Engineer: The target is a bacterial cupin domain protein, with the sequence: MNIFDFKEEKRENELIDILCREKNLRIERILSYGQTSDWMIQDEDEWVLVIKGKGILEFEDFSLELNPGESFFIKKGQKHRVSYTSKEETTLWLCVFVK
The binder is an antibody, and its heavy and light chains start as: VH: QVQLVQSGAEVKKPGSSVKVSCKASGGTDSSPSFSWVRQAPGQGLEWMGWINSFYDMTNYAQKFQGRVIITADESSNTAYMELNSLKSEDTAVYYCAKRRSYSDPDDDDPTGRALTIWGQGTMVTVSS VL: DIVLTQTPLSLPVSLGDQASISCRSSQSHLHDIINKYFHWYLQKPGQSPKLLIYKVSDRASGVPDRFSGSGSGTDFTLKISRVEAEDLGVYFCSQVILMMRITFGAGTKLELK

The predicted pose of the binder on its target:
């Protein structure tokens, strides 16, 4: 899949595409347009990269802004959420989950 | 209840460095983060920086960038603030502070990252 | 960085007076995030600062109901309905933003006339 192959438009819900699924690895493309998430705790490590747009990750102790080209490694068991995604353009997330 | 105990007062000469310690104790569910805040005599509060020891991440106020080093030792629950190239205007009380940790997976931060726990302060005097 | 402008810097009062302290933020571009990260601290003489009001309007444990906080966007207010002697000290507004970065206002000294 070409990760840039999507229609630029406002969305009511995030669009999630699984790019790769292996025994211990999952790769997802996520398209957001102003959506946020509830608090979550994952049993997988996650490396997240913002390729387009802007997102804010909120943790118990801090909030982190990710602009295009910026990434973060979310350790499993850590409470976090997406507290902001751009309301002006699509935010393209590339997410790598590791068991 | 978590308590923050800081190292004792120090007298320093201009151009030297100081390293203040802050030990967290008495809690079973402690945030991995520490903030450092200073207050010159008769002046307001000045945030210096923050560390999250779990992610080994720091963030410094621009005014102190290049002169301050904040570190933490997870095994002893102790944070350190080192200020280099001291000047007389660095004479201040130095506080460590932190928020309480909450483990409720469905709840927003109930204190909004507020600094609910403060150390007793460490007076650092810089004089020639 | 965000600048917090507190007014007044000195507030002389008589006991029993109502007191009002304003804090204005220089930026509101993160409005939806910023409001829950705005706090008030009280520092009494010779003491460490203590949390007074968090998340704009929520009183910290043990804070009397004569203290109230309000505001949104860039403008925030702390009110004391009837000043008591234990309320004297310096009040700081504070804002926490990304990466646990914190800004304090310059402080308002509440003191007897």
């Amino acid at each position: 899949m070409n990760i840039f192959d999507f229609k630029e438009e406002k969305r009511e819900n995030e669009l999630i595409d699984i790019l790769c699924r292996e025994k211990n690895l999952r790769i997802e493309r996520i398209l957001s347009y102003g959506q946020t998430s509830d608090w979550m705790i994952q049993d997988e490590d996650e490396w997240v990269l913002v390729i387009k747009g802007k997102g804010i990750l909120e943790f118990e102790d801090f909030s982190l802004e990710l602009n295009p080209g910026e990434s973060f490694f979310i350790k499993k068991g850590q409470k976090h959420r997406v507290s902001y995604t751009s309301k002006e353009e699509t935010t393209l997330w590339l997410c790598v989950f590791v068991k | 209840q978590v308590q923050l105990v800081q190292s004792g007062a120090e007298v320093k000469k201009p151009g030297s460095s100081v390293k203040v310690s802050c030990k967290a104790s008495g809690g079973t569910d402690s945030s991995p983060s520490f903030s450092w805040v200073r207050q010159a005599p008769g002046q307001g509060l000045e945030w210096m920086g923050w560390i999250n020891s779990f992610y080994d991440m720091t963030n410094y106020a621009q005014k102190f960038q290049g002169r301050v080093i904040i570190t933490a030792d997870e095994s002893s629950n102790t944070a350190y603030m080192e200020l280099n190239s001291l000047k007389s205007e660095d004479t201040a009380v130095y506080y460590c502070a932190k928020r309480r940790s909450y483990s409720d997976p469905d709840d927003d931060d109930p204190t909004g990252r507020a600094l609910t726990i403060w150390g007793q302060g460490t007076m650092v005097t810089v004089s020639s | 960085d965000i600048v917090l402008t507190q007014t007044p810097l000195s507030l002389p009062v008589s006991l029993g007076d109502q007191a009002s302290i304003s804090c204005r933020s220089s930026q509101s571009h993160l409005h939806d995030i910023i409001n829950k990260y705005f706090h008030w601290y009280l520092q009494k003489p010779g003491q460490s600062p203590k949390l007074l009001i968090y998340k704009v309007s929520d009183r910290a444990s043990g804070v009397p109901d004569r203290f109230s906080g309000s505001g949104s966007g860039t403008d925030f207010t702390l009110k004391i309905s009837r000043v008591e002697a234990e309320d004297l000290g310096v009040y700081f507004c504070s804002q926490v933003i990304l990466m646990m970065r914190i800004t304090f206002g310059a402080g308002t000294k509440l003191e007897l006339k």
Structures and binding changes alike are computed by a model scoring predicted interfaces, not measured. Residues are numbered sequentially along each chain.

Take light-chain Y37I/L98P first. Tyr37, in CDR-L1, hydrogen-bonds to the target's Glu58; Leu98, in CDR-L3, packs against the target's Ile56, Ser63 and Glu65. True or false: compared with the parent sequence, this variant changes binding very little.

Analyst: False; binding is predicted to deteriorate, so the parent sequence stays. Neither Ile37 nor Pro98 keeps a steady target contact, and light-chain Lys36 loses its salt bridge with Glu58. Isoleucine cannot hydrogen-bond through its side chain, which may contribute, but the two substitutions cannot be separated.

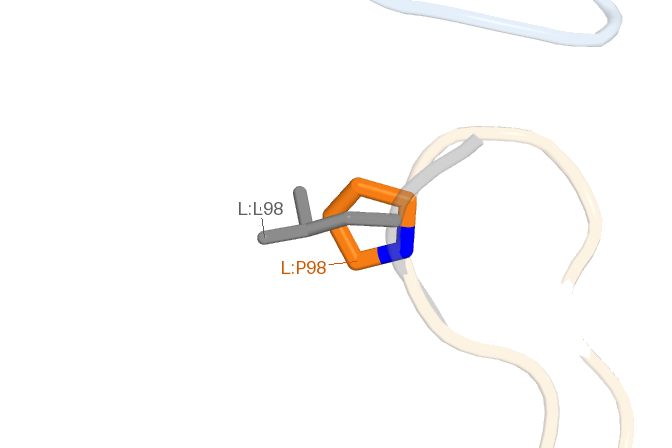
Light-chain L98P, with the old side chain in gray and the new one in orange, the old binder laid onto the new pose; no target residue, which would be blue, is close enough to be drawn. Dashes in these pictures mark polar contacts in a single prediction; only those that persist from model to model count as bonds in the text.

Engineer: Next, heavy-chain D109E with light-chain L98I. Asp109, in CDR-H3, only grazes the target's Glu60, and Leu98 packs as before. Does the pair improve complementarity at the interface?

Analyst: No, binding is predicted to be essentially unchanged, and the parent sequence stays. Ile98 still packs against the target's Ile56 and Ser63, while Glu109 makes only slight contact with Trp39 and Glu60. Isoleucine is about as large and greasy as leucine, which probably explains the tolerance at that position.

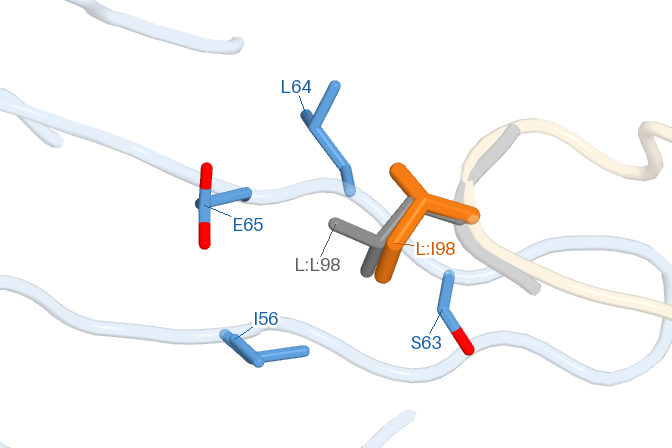
Light-chain L98I beside the target's Ile56, Ser63, Leu64 and Glu65.

Engineer: Now heavy-chain N52E/F54R, both in CDR-H2. Asn52 lightly touches the target's Asp61 and Phe62. Phe54 packs against Lys75 and Gln78, and its backbone hydrogen-bonds to Lys75. Would this variant bind any differently from the parent sequence?

Analyst: Yes, far more weakly, by prediction; the parent sequence stays. The model does not place either new side chain reliably, so contacts cannot explain the loss in detail. Charge is a likely factor: Glu52 would sit near the target's Asp61, and Arg54 near its Lys75, like facing like.

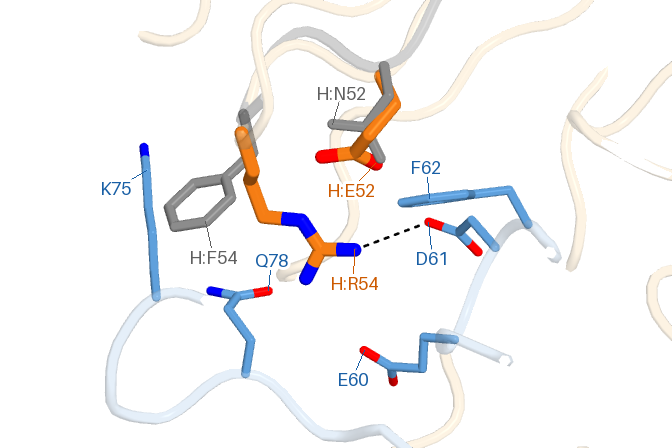
Heavy-chain F54R and N52E beside the target's Glu60, Asp61, Phe62, Lys75 and Gln78.

Engineer: Heavy-chain P32H with light-chain L98K. Pro32, in CDR-H1, only brushes the target's Asp61; Leu98 has its usual packing. Were the binder to carry both, how would it fare?

Analyst: Likely worse than the parent sequence, which stays. Lys98 finds no steady contact, and neighboring Met99 loses its backbone hydrogen bond with the target's Ser63 and its packing on Leu64. His32 merely skims Gln78. A charged lysine probably suits this largely nonpolar patch poorly, though P32H may also matter.

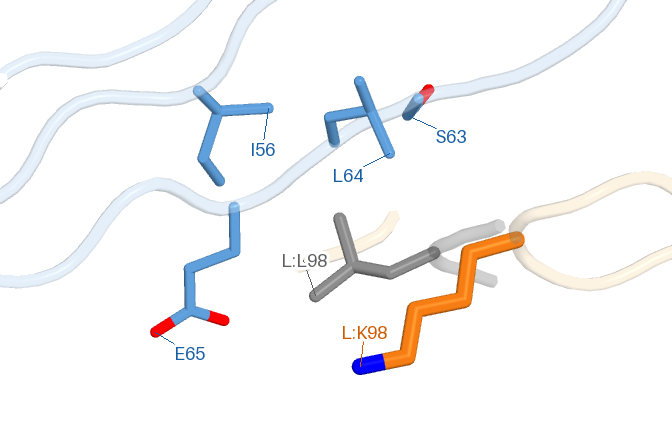
Light-chain L98K beside the target's Ile56, Ser63, Leu64 and Glu65.

Engineer: Light-chain I97L, a single substitution in CDR-L3. Ile97 has no steady contact with the target. True or false: it changes binding very little.

Analyst: False; binding is predicted to improve, and I97L joins the parent sequence. Leu97 doesn't contact the target steadily either, so the contacts leave the gain unexplained.

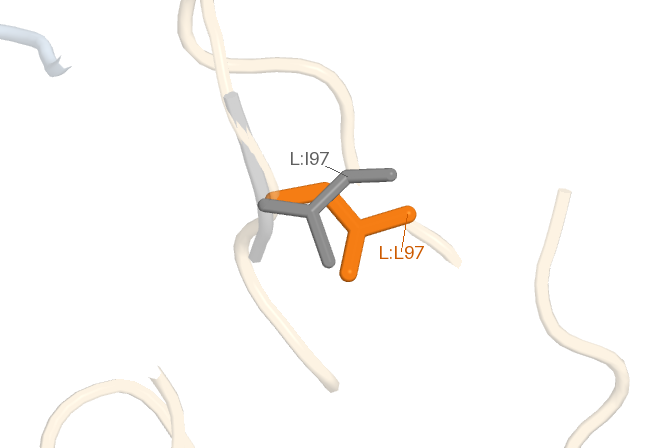
Light-chain I97L, with no target residue close enough to be drawn.

Engineer: Heavy-chain S101G/R113H, both in CDR-H3. Ser101 just reaches the target's Glu60. Arg113 hydrogen-bonds to Ser63 and to the backbone of Phe59 and Phe62, and packs against Asp61, Phe62 and Ser63. Does this variant improve complementarity?

Analyst: Yes, binding is predicted to improve, and both substitutions are carried forward. His113 hydrogen-bonds to the backbone of the target's Phe59, Glu60 and Phe62 and still packs on Asp61 and Phe62; Gly101 has no steady contact. Histidine, smaller but still polar, may fit here well, though the gain belongs to the pair.

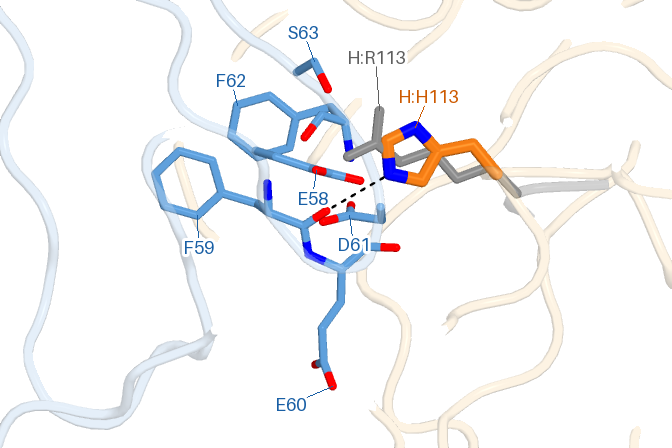
Heavy-chain R113H beside the target's Glu58, Phe59, Glu60, Asp61, Phe62 and Ser63.

Engineer: Heavy-chain Y102S, also in CDR-H3. Tyr102 lies at the edge of the target's Glu60 and Lys79. Would the variant bind any differently?

Analyst: No, essentially no differently, by prediction, so the parent sequence stays. Ser102 makes a faint contact with Glu60 alone. Little was touching the target here, so little is probably lost.

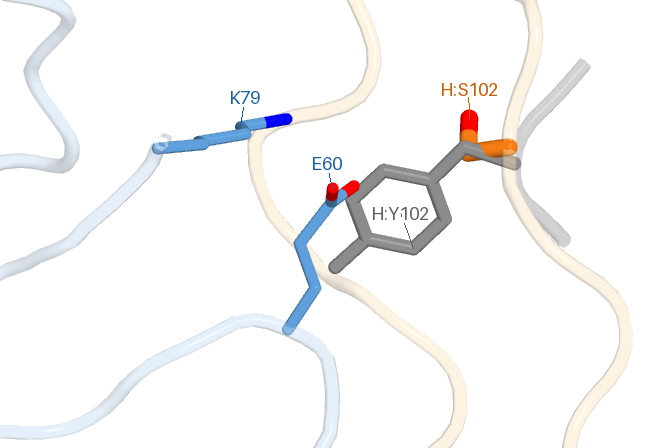
Heavy-chain Y102S beside the target's Glu60 and Lys79.

Engineer: Heavy-chain P110E. Pro110, in CDR-H3, has no steady target contact. How would the binder fare with glutamate there?

Analyst: Likely on par with the parent sequence, which stays. Glu110 hydrogen-bonds to the target's Trp39 and packs against it, but heavy-chain Asp108 gives up its own packing on Trp39. One contact may simply be replacing another.

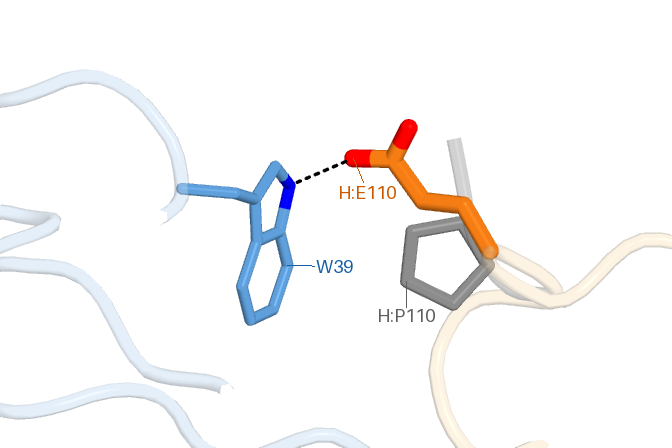
Heavy-chain P110E beside the target's Trp39.

Engineer: Heavy-chain P105V with light-chain I33F. Pro105, in CDR-H3, hydrogen-bonds through its backbone to the target's Lys79; Ile33, in CDR-L1, grazes Ser83. True or false: the pair changes binding very little.

Analyst: True, by prediction, and the parent sequence stays. Val105 packs on the target's Ile41 instead of bonding to Lys79, and Phe33 packs on Ile56. The new nonpolar contacts may offset the lost hydrogen bond.

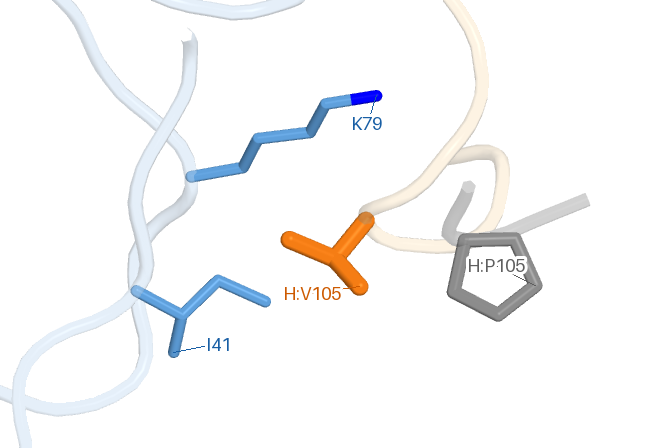
Heavy-chain P105V beside the target's Ile41 and Lys79.

Engineer: Heavy-chain Y102F with light-chain I33T/Y37D/L98K. Tyr102 and Ile33 touch the target only lightly. Tyr37 hydrogen-bonds to Glu58 and Ser63, and Leu98 packs against Ile56, Ser63, Leu64 and Glu65. Does this variant improve complementarity?

Analyst: No, binding is predicted to worsen; the parent sequence stays. Phe102 packs on the target's Glu60, Thr33 hydrogen-bonds to the backbone of Ser83, and Lys98 forms a salt bridge with Glu65. Against that, Asp37 touches nothing steadily and light-chain Lys36 loses its salt bridge with Glu58. Asp37 would bring negative charge near Glu58, a plausible cost, but four substitutions came together.

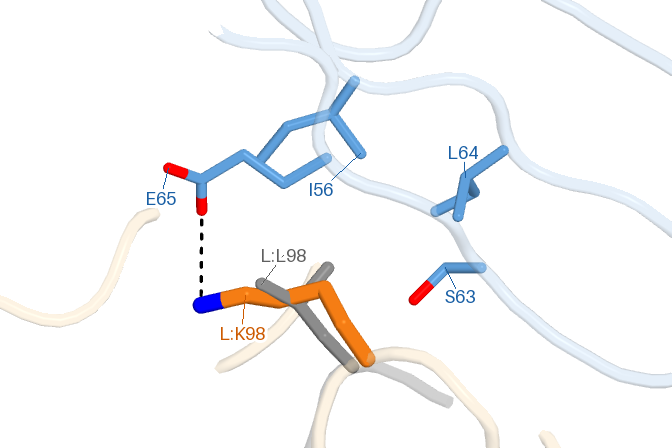
Light-chain L98K beside the target's Ile56, Ser63, Leu64 and Glu65.

Engineer: Heavy-chain W50D/F54S/Y102F/H113L. Trp50, in CDR-H2, packs on the target's Phe62. Phe54 packs on Lys75 and Gln78, Tyr102 is marginal, and His113 hydrogen-bonds to the backbone of Phe59, Glu60 and Phe62. Would it bind differently?

Analyst: Yes, far more weakly, by prediction, and the parent sequence stays. Asp50 has no steady contact, Ser54 keeps only its backbone hydrogen bond to Lys75, and Leu113 packs but no longer hydrogen-bonds. Phe102 gains packing on Trp39, Glu60 and Lys79. Losing the aromatic surface of Trp50 and Phe54 likely hurts, though no single substitution can be blamed.

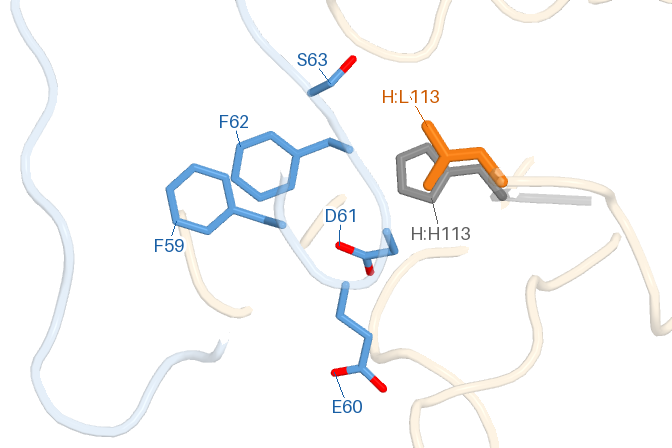
Heavy-chain H113L beside the target's Phe59, Glu60, Asp61, Phe62 and Ser63.

Engineer: Light-chain I33F by itself. Ile33 grazes the target's Ser83. How would the binder fare?

Analyst: Likely on par with the parent sequence, which stays. Phe33 packs on the target's Ile56, yet this adds no predicted benefit. One nonpolar side chain seems to serve about as well as the other.

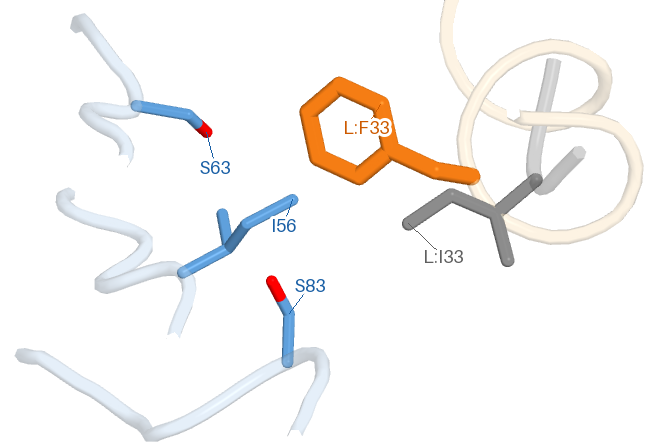
Light-chain I33F beside the target's Ile56, Ser63 and Ser83.

Engineer: Heavy-chain Y55L, in CDR-H2. Tyr55 packs against the target's Phe62, Phe72 and Lys75, and hydrogen-bonds to the backbone of Lys75. True or false: the substitution changes binding very little.

Analyst: False; binding is predicted to deteriorate greatly, and the parent sequence stays. Leu55 still packs on Phe62 and Lys75 but loses Phe72 and the hydrogen bond. Leucine has neither a hydroxyl nor an aromatic ring, and as the only substitution, it isolates the effect.

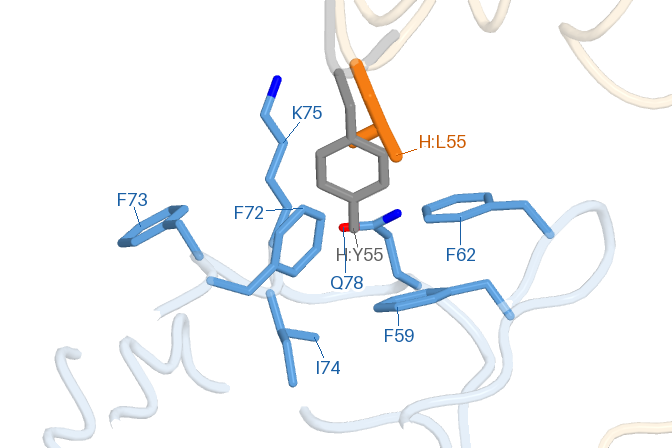
Heavy-chain Y55L beside the target's Phe59, Phe62, Phe72, Phe73, Ile74, Lys75 and Gln78.

Engineer: Heavy-chain F54L/P110E with light-chain K36N/M100G. Phe54 packs on the target's Lys75 and Gln78; Pro110 has no steady contact. Lys36, in CDR-L1, pairs with Glu58 but sits near the like-charged Arg81. Met100, in CDR-L3, packs on Asp61 and Phe62. Does this improve complementarity?

Analyst: Yes, binding is predicted to improve, and all four are carried forward. Leu54 keeps every contact Phe54 had. Glu110 packs on the target's Trp39 and forms a salt bridge with Arg81. Asn36 has no steady contact, and Gly100 only skims Phe62. Placing a negative charge by Arg81 and removing a positive one plausibly helps, but the shares cannot be divided.

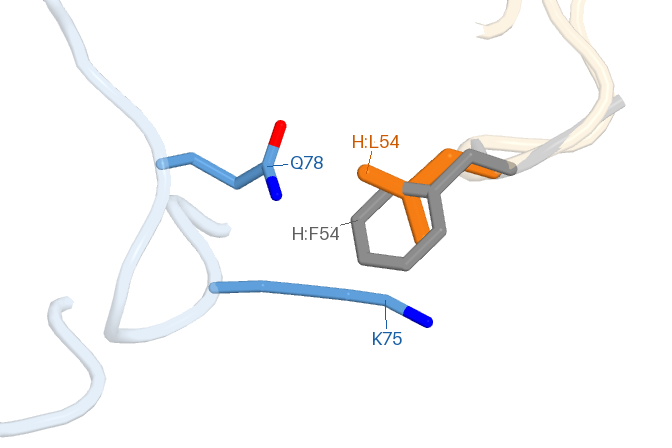
Heavy-chain F54L beside the target's Lys75 and Gln78.

Engineer: Light-chain Y37N. Tyr37 now hydrogen-bonds to the target's Glu58 and Arg81 and packs on Glu58. Would the variant bind any differently?

Analyst: No, essentially no differently, by prediction; the parent sequence stays. Asn37 loses all of those contacts. Small gains elsewhere, such as light-chain Ile33 packing on the target's Ile56, may compensate.

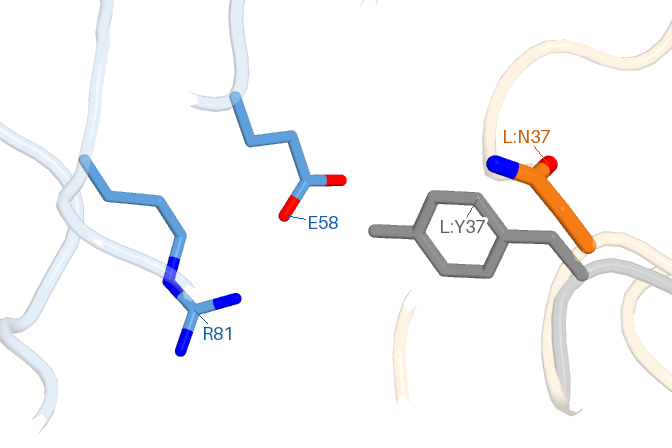
Light-chain Y37N beside the target's Glu58 and Arg81.

Engineer: Heavy-chain L54F/Y102S/E110P with light-chain H31Y. Leu54 packs on the target's Lys75 and Gln78, Tyr102 on Glu60 and Lys79. Glu110 packs on Trp39 and pairs with Arg81; His31, in CDR-L1, packs on Ile56 and Tyr84. How would it fare?

Analyst: Likely on par with the parent sequence, which stays. Phe54 repeats Leu54's contacts, Ser102 barely reaches Glu60, and Pro110 keeps Trp39 but loses the salt bridge. Tyr31 adds hydrogen bonds to the target's Lys54 and Glu65, so gains and losses may cancel.

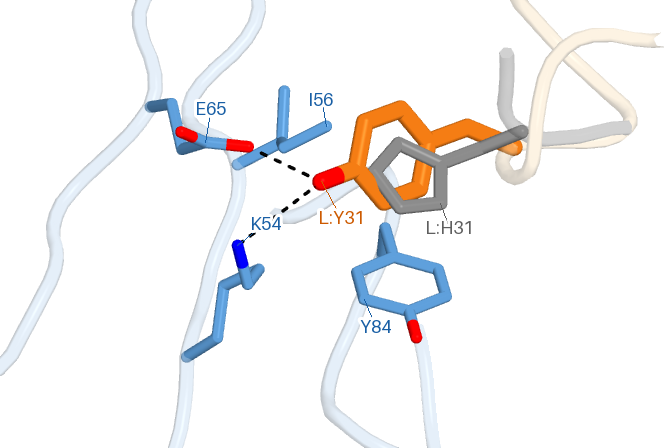
Light-chain H31Y beside the target's Lys54, Ile56, Glu65 and Tyr84.

Engineer: Which design stands as the overall best?

Analyst: The one carrying heavy-chain F54L/S101G/P110E/R113H and light-chain K36N/I97L/M100G, predicted to bind far more strongly than the starting antibody: VH: QVQLVQSGAEVKKPGSSVKVSCKASGGTDSSPSFSWVRQAPGQGLEWMGWINSLYDMTNYAQKFQGRVIITADESSNTAYMELNSLKSEDTAVYYCAKRRGYSDPDDDDETGHALTIWGQGTMVTVSS VL: DIVLTQTPLSLPVSLGDQASISCRSSQSHLHDIINNYFHWYLQKPGQSPKLLIYKVSDRASGVPDRFSGSGSGTDFTLKISRVEAEDLGVYFCSQVLLMGRITFGAGTKLELK

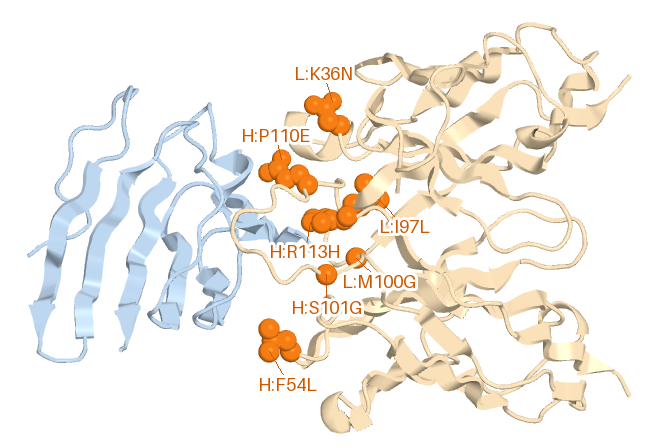
The whole final complex, with the target in pale blue, the binder in pale orange, and side chains that differ from the start as orange spheres.

Engineer: What does this target want from a binder?

Analyst: The predictions favor a heavy-chain CDR-H2 that covers the target's Phe62, Phe72 and Lys75. Tyr55 is the clearest requirement: it supplies both an aromatic ring and a hydrogen bond. Position 54 accepts phenylalanine or leucine; variants with arginine or serine there fare far worse, though always alongside other substitutions. Keeping Trp50 against Phe62 looks prudent, on similarly mixed evidence.

In CDR-H3, a polar side chain at 113 that reaches the target's backbone around Phe59 to Phe62 is favored, with histidine in the best design. Glutamate at 110 can pair with the target's Arg81, but alone it brings no predicted gain. Position 102 tolerates serine.

On the light chain, position 98 favors leucine or isoleucine; variants with lysine or proline do worse, again in combinations. Position 33 is permissive, and Tyr37 can become asparagine at little predicted cost. Avoid placing like charges together, especially acids near the target's Glu58 and Asp61 or bases near its Lys75 and Arg81. And leave room for surprises: I97L helps in the predictions without touching the target.